The target, an isochorismatase family protein from Burkholderiaceae: MSVAYYLACIESRQYVWVGALGSNCQAMPEGQAGAISRFALAHRGKPLVVVSDTHPILDDGKEWEASLGE

The starting design, a 90-residue minibinder: SNHDGGKLINEIIGTIDFKGDEKAAEKVAPKFILAAVLGNAKAAKEGISAKDLQKMLEKAFDKILKDNAEILKNATLKVPVDVKITPANS

A model of the two together, with the target as the first chain:
């Protein structure tokens, strides 16, 4: 049982996974700090929000590519 | 209702502009995000009010700013973050 957390930019409607808290998960697993920093640089000057996995942006937004194409 | 902590939707909003300083972003952005995640999880688990969560996060963010002031000299932080806590059922 865990809750996933995301860093999101409301203006661009993009988000990146930052970890989960629960029995076998933790926030900021190895490697996610790089994704977070690149996300912050890519969305500089825009409001950022930390959300849980119930937030609507996960349904109507787009996962930001931290290490994949597009 | 105000103790249904497993279904809270927390929005912790702030603006950080590292002005292309990759070193500052890599070192400091994760610290802000971790504090927000842990605060969100604590609020959901313990039923902490939005006002108390905001005070706790403001203190945590201020400490991060002070502890990293030199590397952040070229960064812009716009205003203290606002915390919105939305019950899952309202």
């Amino acid at each position: 049982m865990s809750v996933a957390y995301y860093l999101a930019c409301i203006e661009s409607r993009q988000y990146v996974w930052v970890g989960a808290l629960g029995s076998n998960c933790q926030a900021m697993p190895e490697g996610q700090a790089g994704a977070i920093s690149r996300f912050a640089l890519a969305h500089r000057g825009k409001p950022l929000v930390v959300v849980s996995d119930t937030h609507p942006i996960l349904d109507d937004g787009k996962e930001w590519e931290a290490s994949l194409g597009e | 209702s105000n103790h249904d902590g497993g279904k809270l939707i927390n929005e912790i909003i702030g603006t950080i502009d590292f002005k292309g300083d990759e070193k500052a972003a890599e070192k400091v952005a994760p610290k802000f995000i971790l504090a927000a995640v842990l605060g969100n999880a604590k609020a959901a688990k313990e039923g902490i009010s939005a006002k108390d969560l905001q005070k706790m996060l403001e203190k945590a963010f201020d400490k991060i700013l002070k502890d990293n002031a030199e590397i952040l000299k070229n960064a812009t932080l716009k205003v203290p973050v606002d915390v919105k806590i939305t019950p899952a059922n309202s």

The site combined a strand edge with a largely hydrophobic surface beside it. The binder's first strand paired with the target's strand through backbone hydrogen bonds to L48 and V50. Its first helix lay across target Y5, L7, V18, L21 and M28 and along the target helix bearing A33, I36, S37 and L41.

All structures and binding outcomes here were predicted from models, not measured. Each mutant was made from the best design so far, called the parent, and compared with it. Replacements always refer to the binder.

The predicted affinity of the A25Q mutant came out far behind that of the parent. In the binder's helix, A25 had rested against target L41, and with glutamine there the complex could not be modelled reliably. The longer, polar side chain may have found too little room between the helices.

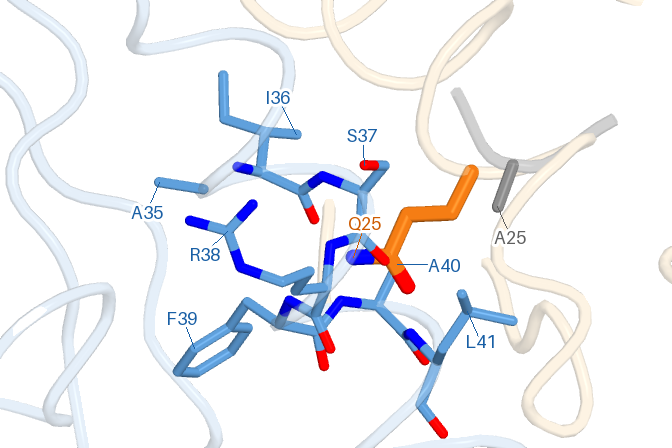
A25Q laid onto the parent's pose near target S37, A40 and L41, with the old side chain gray, the new one orange and target residues blue. Each close-up shows one of several predicted models, with close polar atoms joined by dashes; the discussion ignores those that don't recur across predictions.

For G20W, the binding outlook was likely neutral. This loop glycine had only grazed target L41 and R44, and tryptophan merely brushed the arginine. Although contacts shifted elsewhere, the large ring apparently found no surface against which to bury itself.

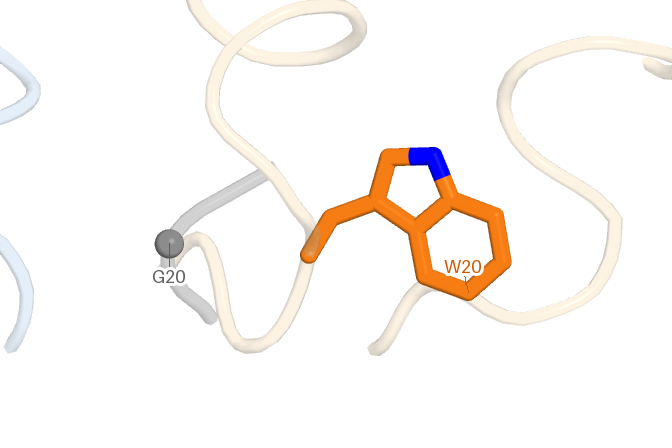
G20W, with the old binder laid onto the new pose and no target residue close enough to draw.

The G14I mutant looked like a better binder than the parent in the model. This strand position kept its backbone hydrogen bond to target L48 and now packed against that leucine too. Binder N40 also gained a hydrogen bond to the backbone of target V50, and binder A41 met target Y5. Isoleucine favors an extended backbone, so it may have steadied the strand while adding hydrophobic surface. G14I was carried forward.

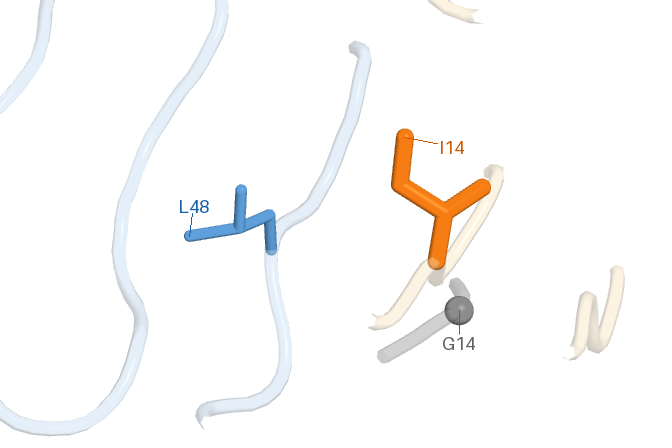
G14I beside target L48.

With P30Y, binding was predicted to be on par with the parent. The helix proline had touched target M28, A33 and S37. Tyrosine kept the first two, reached target I36 and made a backbone hydrogen bond to target S37. The gains were perhaps offset by losses elsewhere, including the salt bridge from binder E22 to target R44.

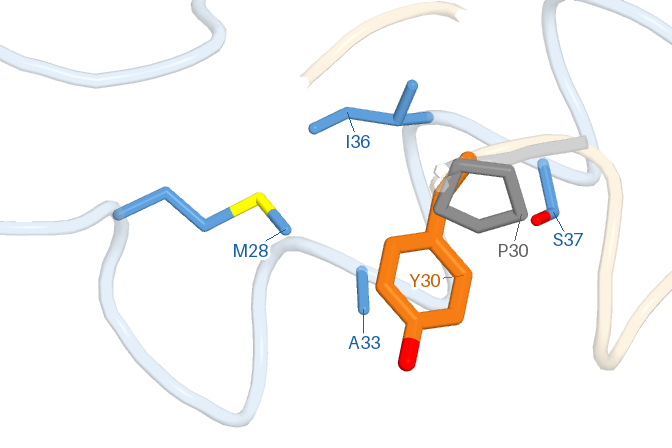
P30Y with target M28, A33, I36 and S37.

Set against the parent, I33Y fell far behind in computed affinity. From the binder's helix, I33 had nestled among target L7, V18, M28 and I36. Tyrosine kept only L7 of this group and lay against target A40 and L48 instead, while binder I14 lost its packing and binder N40 its hydrogen bond. The hydrophobic cluster seemed ill suited to a long ring with a polar tip.

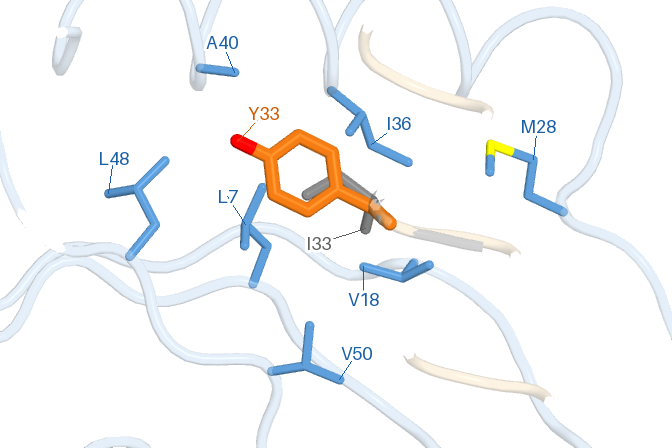
I33Y among target L7, V18, M28, I36, A40 and L48.

The predicted effect of F18V on binding was positive. Phenylalanine in the binder's strand had packed against target L41 and R44, whereas valine scarcely reached them, and binder I14 lost its packing on target L48. The contacts therefore did not explain the gain, though valine's preference for strands may have contributed. F18V joined G14I in the parent.

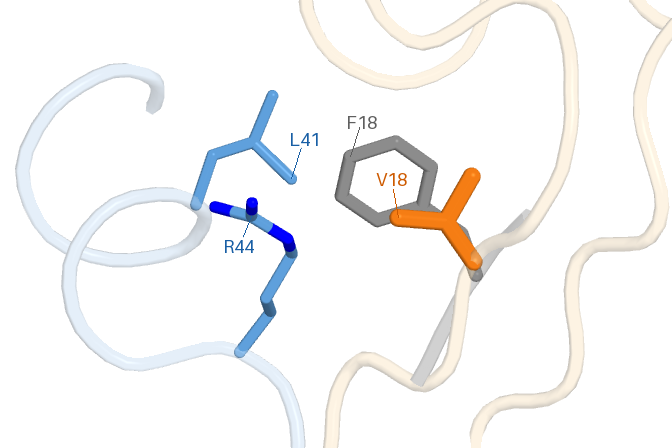
F18V near target L41 and R44.

In the model, I33W looked like a far worse binder than the parent. No dependable bound arrangement emerged once tryptophan replaced the isoleucine that had fitted among target L7, V18, M28 and I36. Together with the tyrosine mutant, this suggested that the cluster could not accommodate a large aromatic side chain.

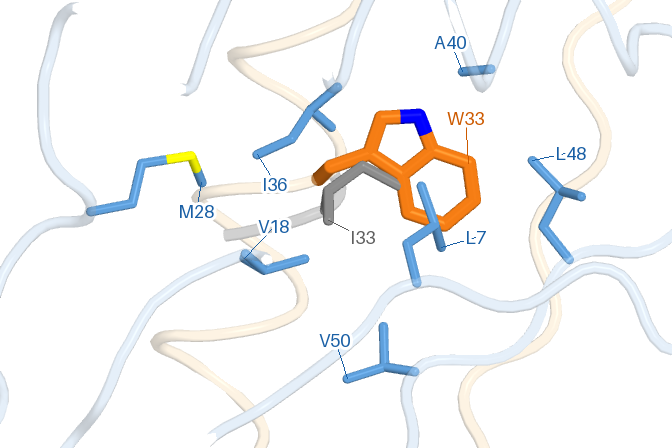
I33W with target L7, V18, M28, I36, A40 and L48.

The L38F mutant was expected to bind more loosely than the parent. Leucine and phenylalanine at this helix position both lay against target L21, so the contacts offered no explanation. A flat ring may simply have matched that surface less well than a branched aliphatic chain.

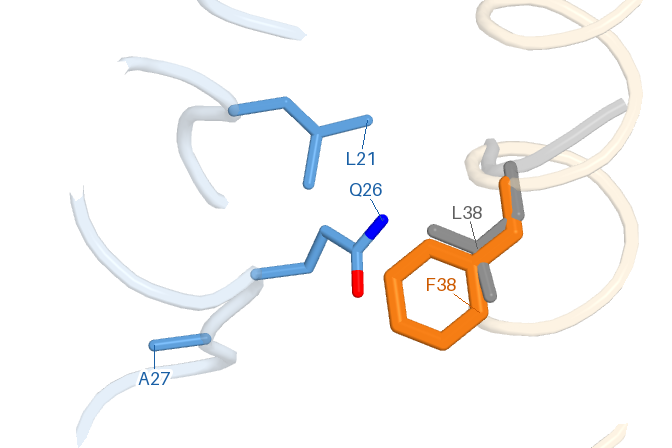
L38F near target L21, Q26 and A27.

The modelled affinity of N40F came out behind the parent's. In the binder's helix, N40 had both packed against target Y5 and hydrogen-bonded to the backbone of target V50. Phenylalanine touched target Y5 and S52 but could not make that bond, and packing on target H55 and S37 was reduced elsewhere. Added nonpolar surface seemed a poor exchange for the amide.

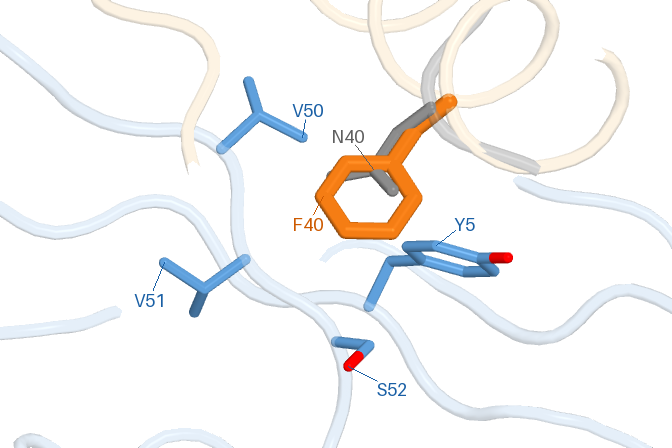
N40F with target Y5, V50, V51 and S52.

For E22Y, the predicted binding outlook was negative. The helix glutamate had formed a salt bridge with target R44, whereas tyrosine only leaned on the arginine. Losing the complementary charge was a plausible cause, although binder L34 also left target A27 and binder N40 lost its hydrogen bond.

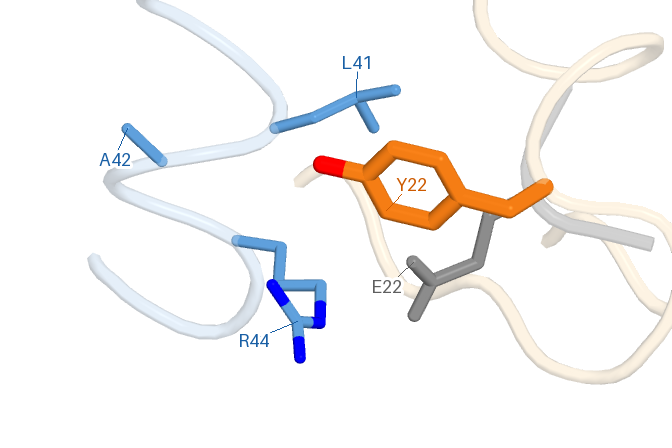
E22Y beside target L41, A42 and R44.

The I13Q mutant was modelled as a worse binder than the parent. Isoleucine had packed across the paired strands on target V49, and glutamine kept that contact while adding target P47. Both partners were nonpolar, so the character of the side chain probably mattered more than its reach.

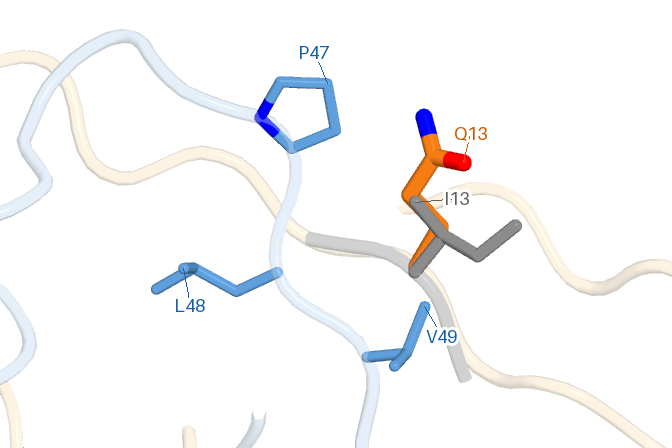
I13Q with target P47, L48 and V49.

Binding by N40I was predicted to be looser than the parent's. Isoleucine packed against target Y5 and V50 but gave up the hydrogen bond to the latter's backbone. Nearby, binder L34 lost target A27 and M28, and binder V37 lost target V18. As with phenylalanine, hydrophobic contact apparently could not stand in for the polar anchor.

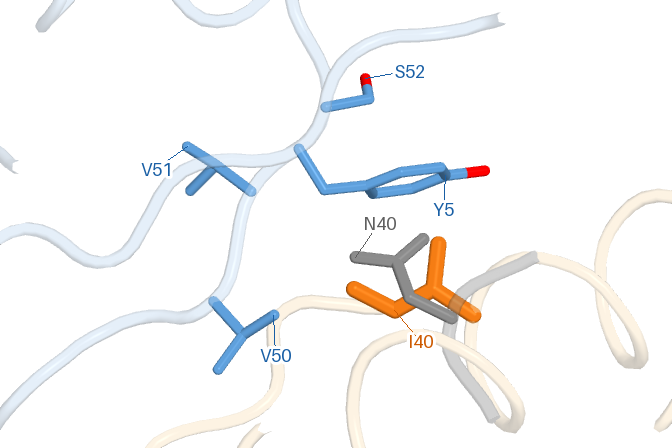
N40I with target Y5, V50, V51 and S52.

The I12M mutant trailed the parent in predicted affinity. Binder I12 had both packed against target V50 and paired with its backbone. Methionine retained only the packing, and binder N40 lost its bond to the same target residue. A flexible, unbranched side chain may have held the strand less firmly in position.

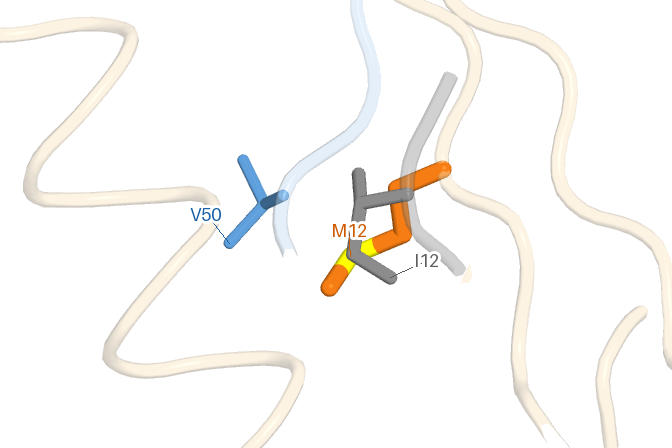
I12M beside target V50.

The computed outlook for I9L binding was neutral. Either isomer at this strand position rested against target H55 and P56, and nothing changed elsewhere. This patch seemed indifferent to where the side chain branched.

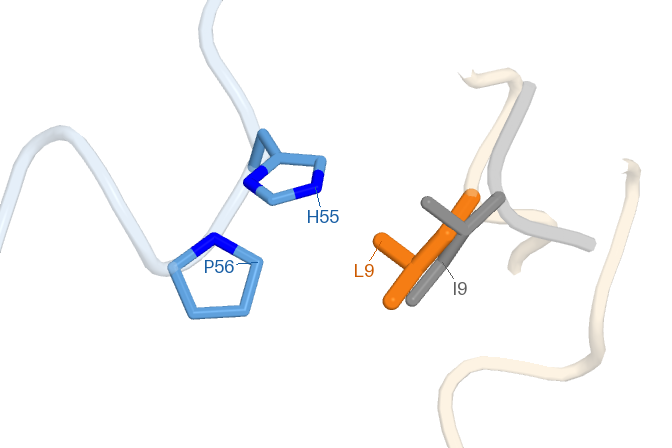
I9L with target H55 and P56.

By prediction, N40V looked like a worse binder than the parent. Valine touched target Y5 and V50 without the hydrogen bond, while binder E11 lost its hold on target H55 and binder P30 left target M28. Nonpolar side chains of differing sizes had now fallen short here, which pointed to the missing amide more than to bulk.

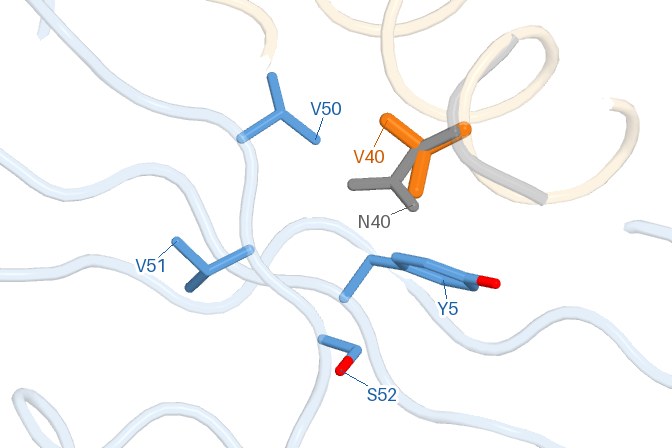
N40V with target Y5, V50, V51 and S52.

The A29L mutant was predicted to bind more tightly than the parent. Alanine at this helix position had made no lasting contact, but leucine reached target L41. In the binder's strand, I14 regained its packing on target L48 and I16 settled against target R44, although binder E11 and L34 lost contact with target V49 and M28, respectively. Leucine probably filled unused space next to the target's helix. A29L was carried forward.

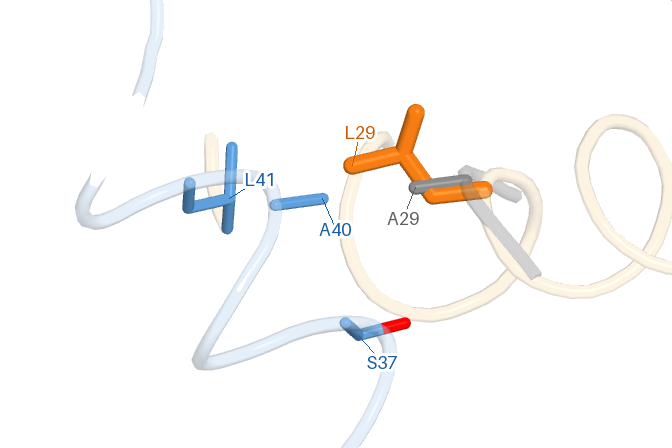
A29L near target S37, A40 and L41.

Against this new parent, the computed affinity of I16M came out behind. The strand residue kept its backbone hydrogen bond to target G45, but its packing moved from target R44 to A40, and binder V18 picked up target L41. As at binder position 12, a branched, strand-favoring side chain seemed to suit the site better than methionine.

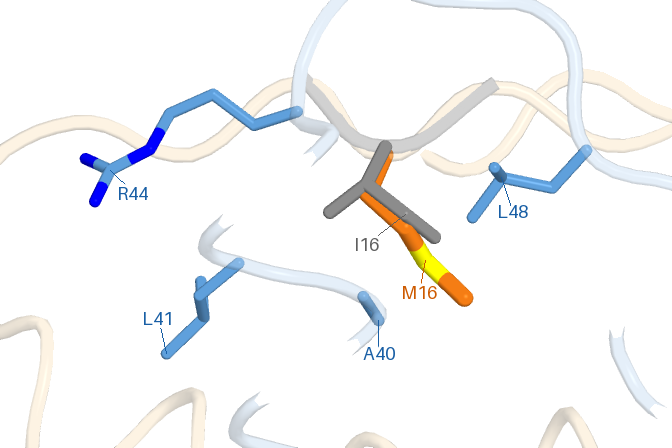
I16M among target A40, L41, R44 and L48.

For V37T, the predicted effect on binding was neutral. The helix valine had touched target Y5, V18, L21 and V50, of which threonine kept Y5 and V18. Its similar shape may have preserved enough of the fit despite the hydroxyl group. The parent retained valine.

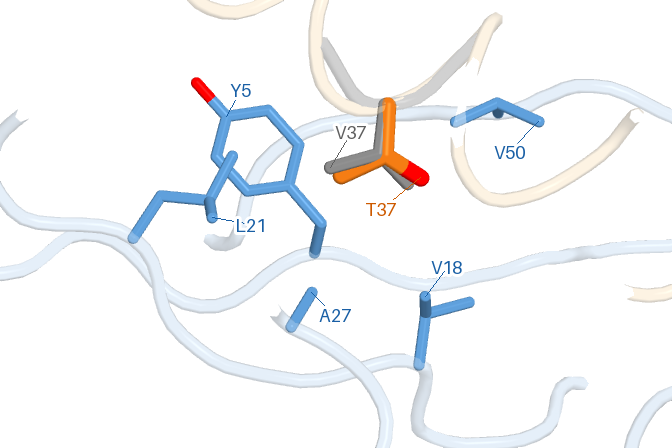
V37T with target Y5, V18, L21, A27 and V50.

The N10S mutant looked weaker than the parent in modelled binding. Asparagine in the binder's strand had only skimmed target V50 and V51, and serine made no persistent contact. Binder I9, however, lost target H55 and P56, and binder I12 lost its packing on target V50. The cost was therefore perhaps indirect, arising from how the neighboring strand residues were seated.

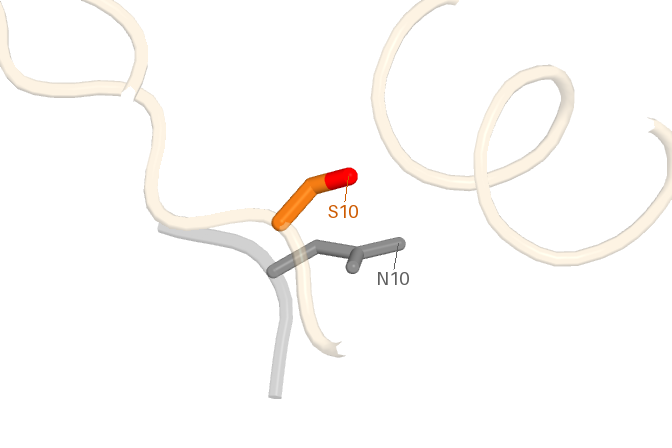
N10S, with no target residue close enough to draw.

The best design overall was G14I+F18V+A29L, predicted to bind far better than the start: SNHDGGKLINEIIITIDVKGDEKAAEKVLPKFILAAVLGNAKAAKEGISAKDLQKMLEKAFDKILKDNAEILKNATLKVPVDVKITPANS

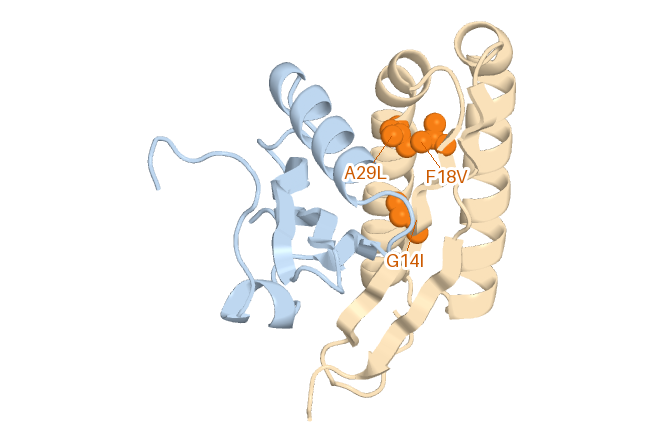
The whole final complex, with the target pale blue, the binder pale orange and the side chains of G14I+F18V+A29L as orange spheres.

For this target, the predictions favored a binder strand paired with target G45, L48 and V50 and rich in β-branched hydrophobic residues: isoleucine at binder positions 12, 13, 14 and 16, and valine at 18. On the binder's helix they favored aliphatic side chains sized to the available space, with a small alanine at 25, leucine at 29 for target L41, isoleucine at 33 for the cluster of target L7, V18, M28 and I36, and leucine at 38 for target L21. They also favored keeping the polar binder residues E22, opposite target R44, and N40, bonded to the backbone of target V50, along with binder N10 despite its slight contact.

The models tolerated I9L, G20W, P30Y and V37T without rewarding them. They disfavored methionine at binder positions 12 and 16, glutamine at 13, aromatic rings at 22 and 38, and nonpolar residues at 40. Most strongly of all, they argued against glutamine at 25 and a large aromatic side chain at 33.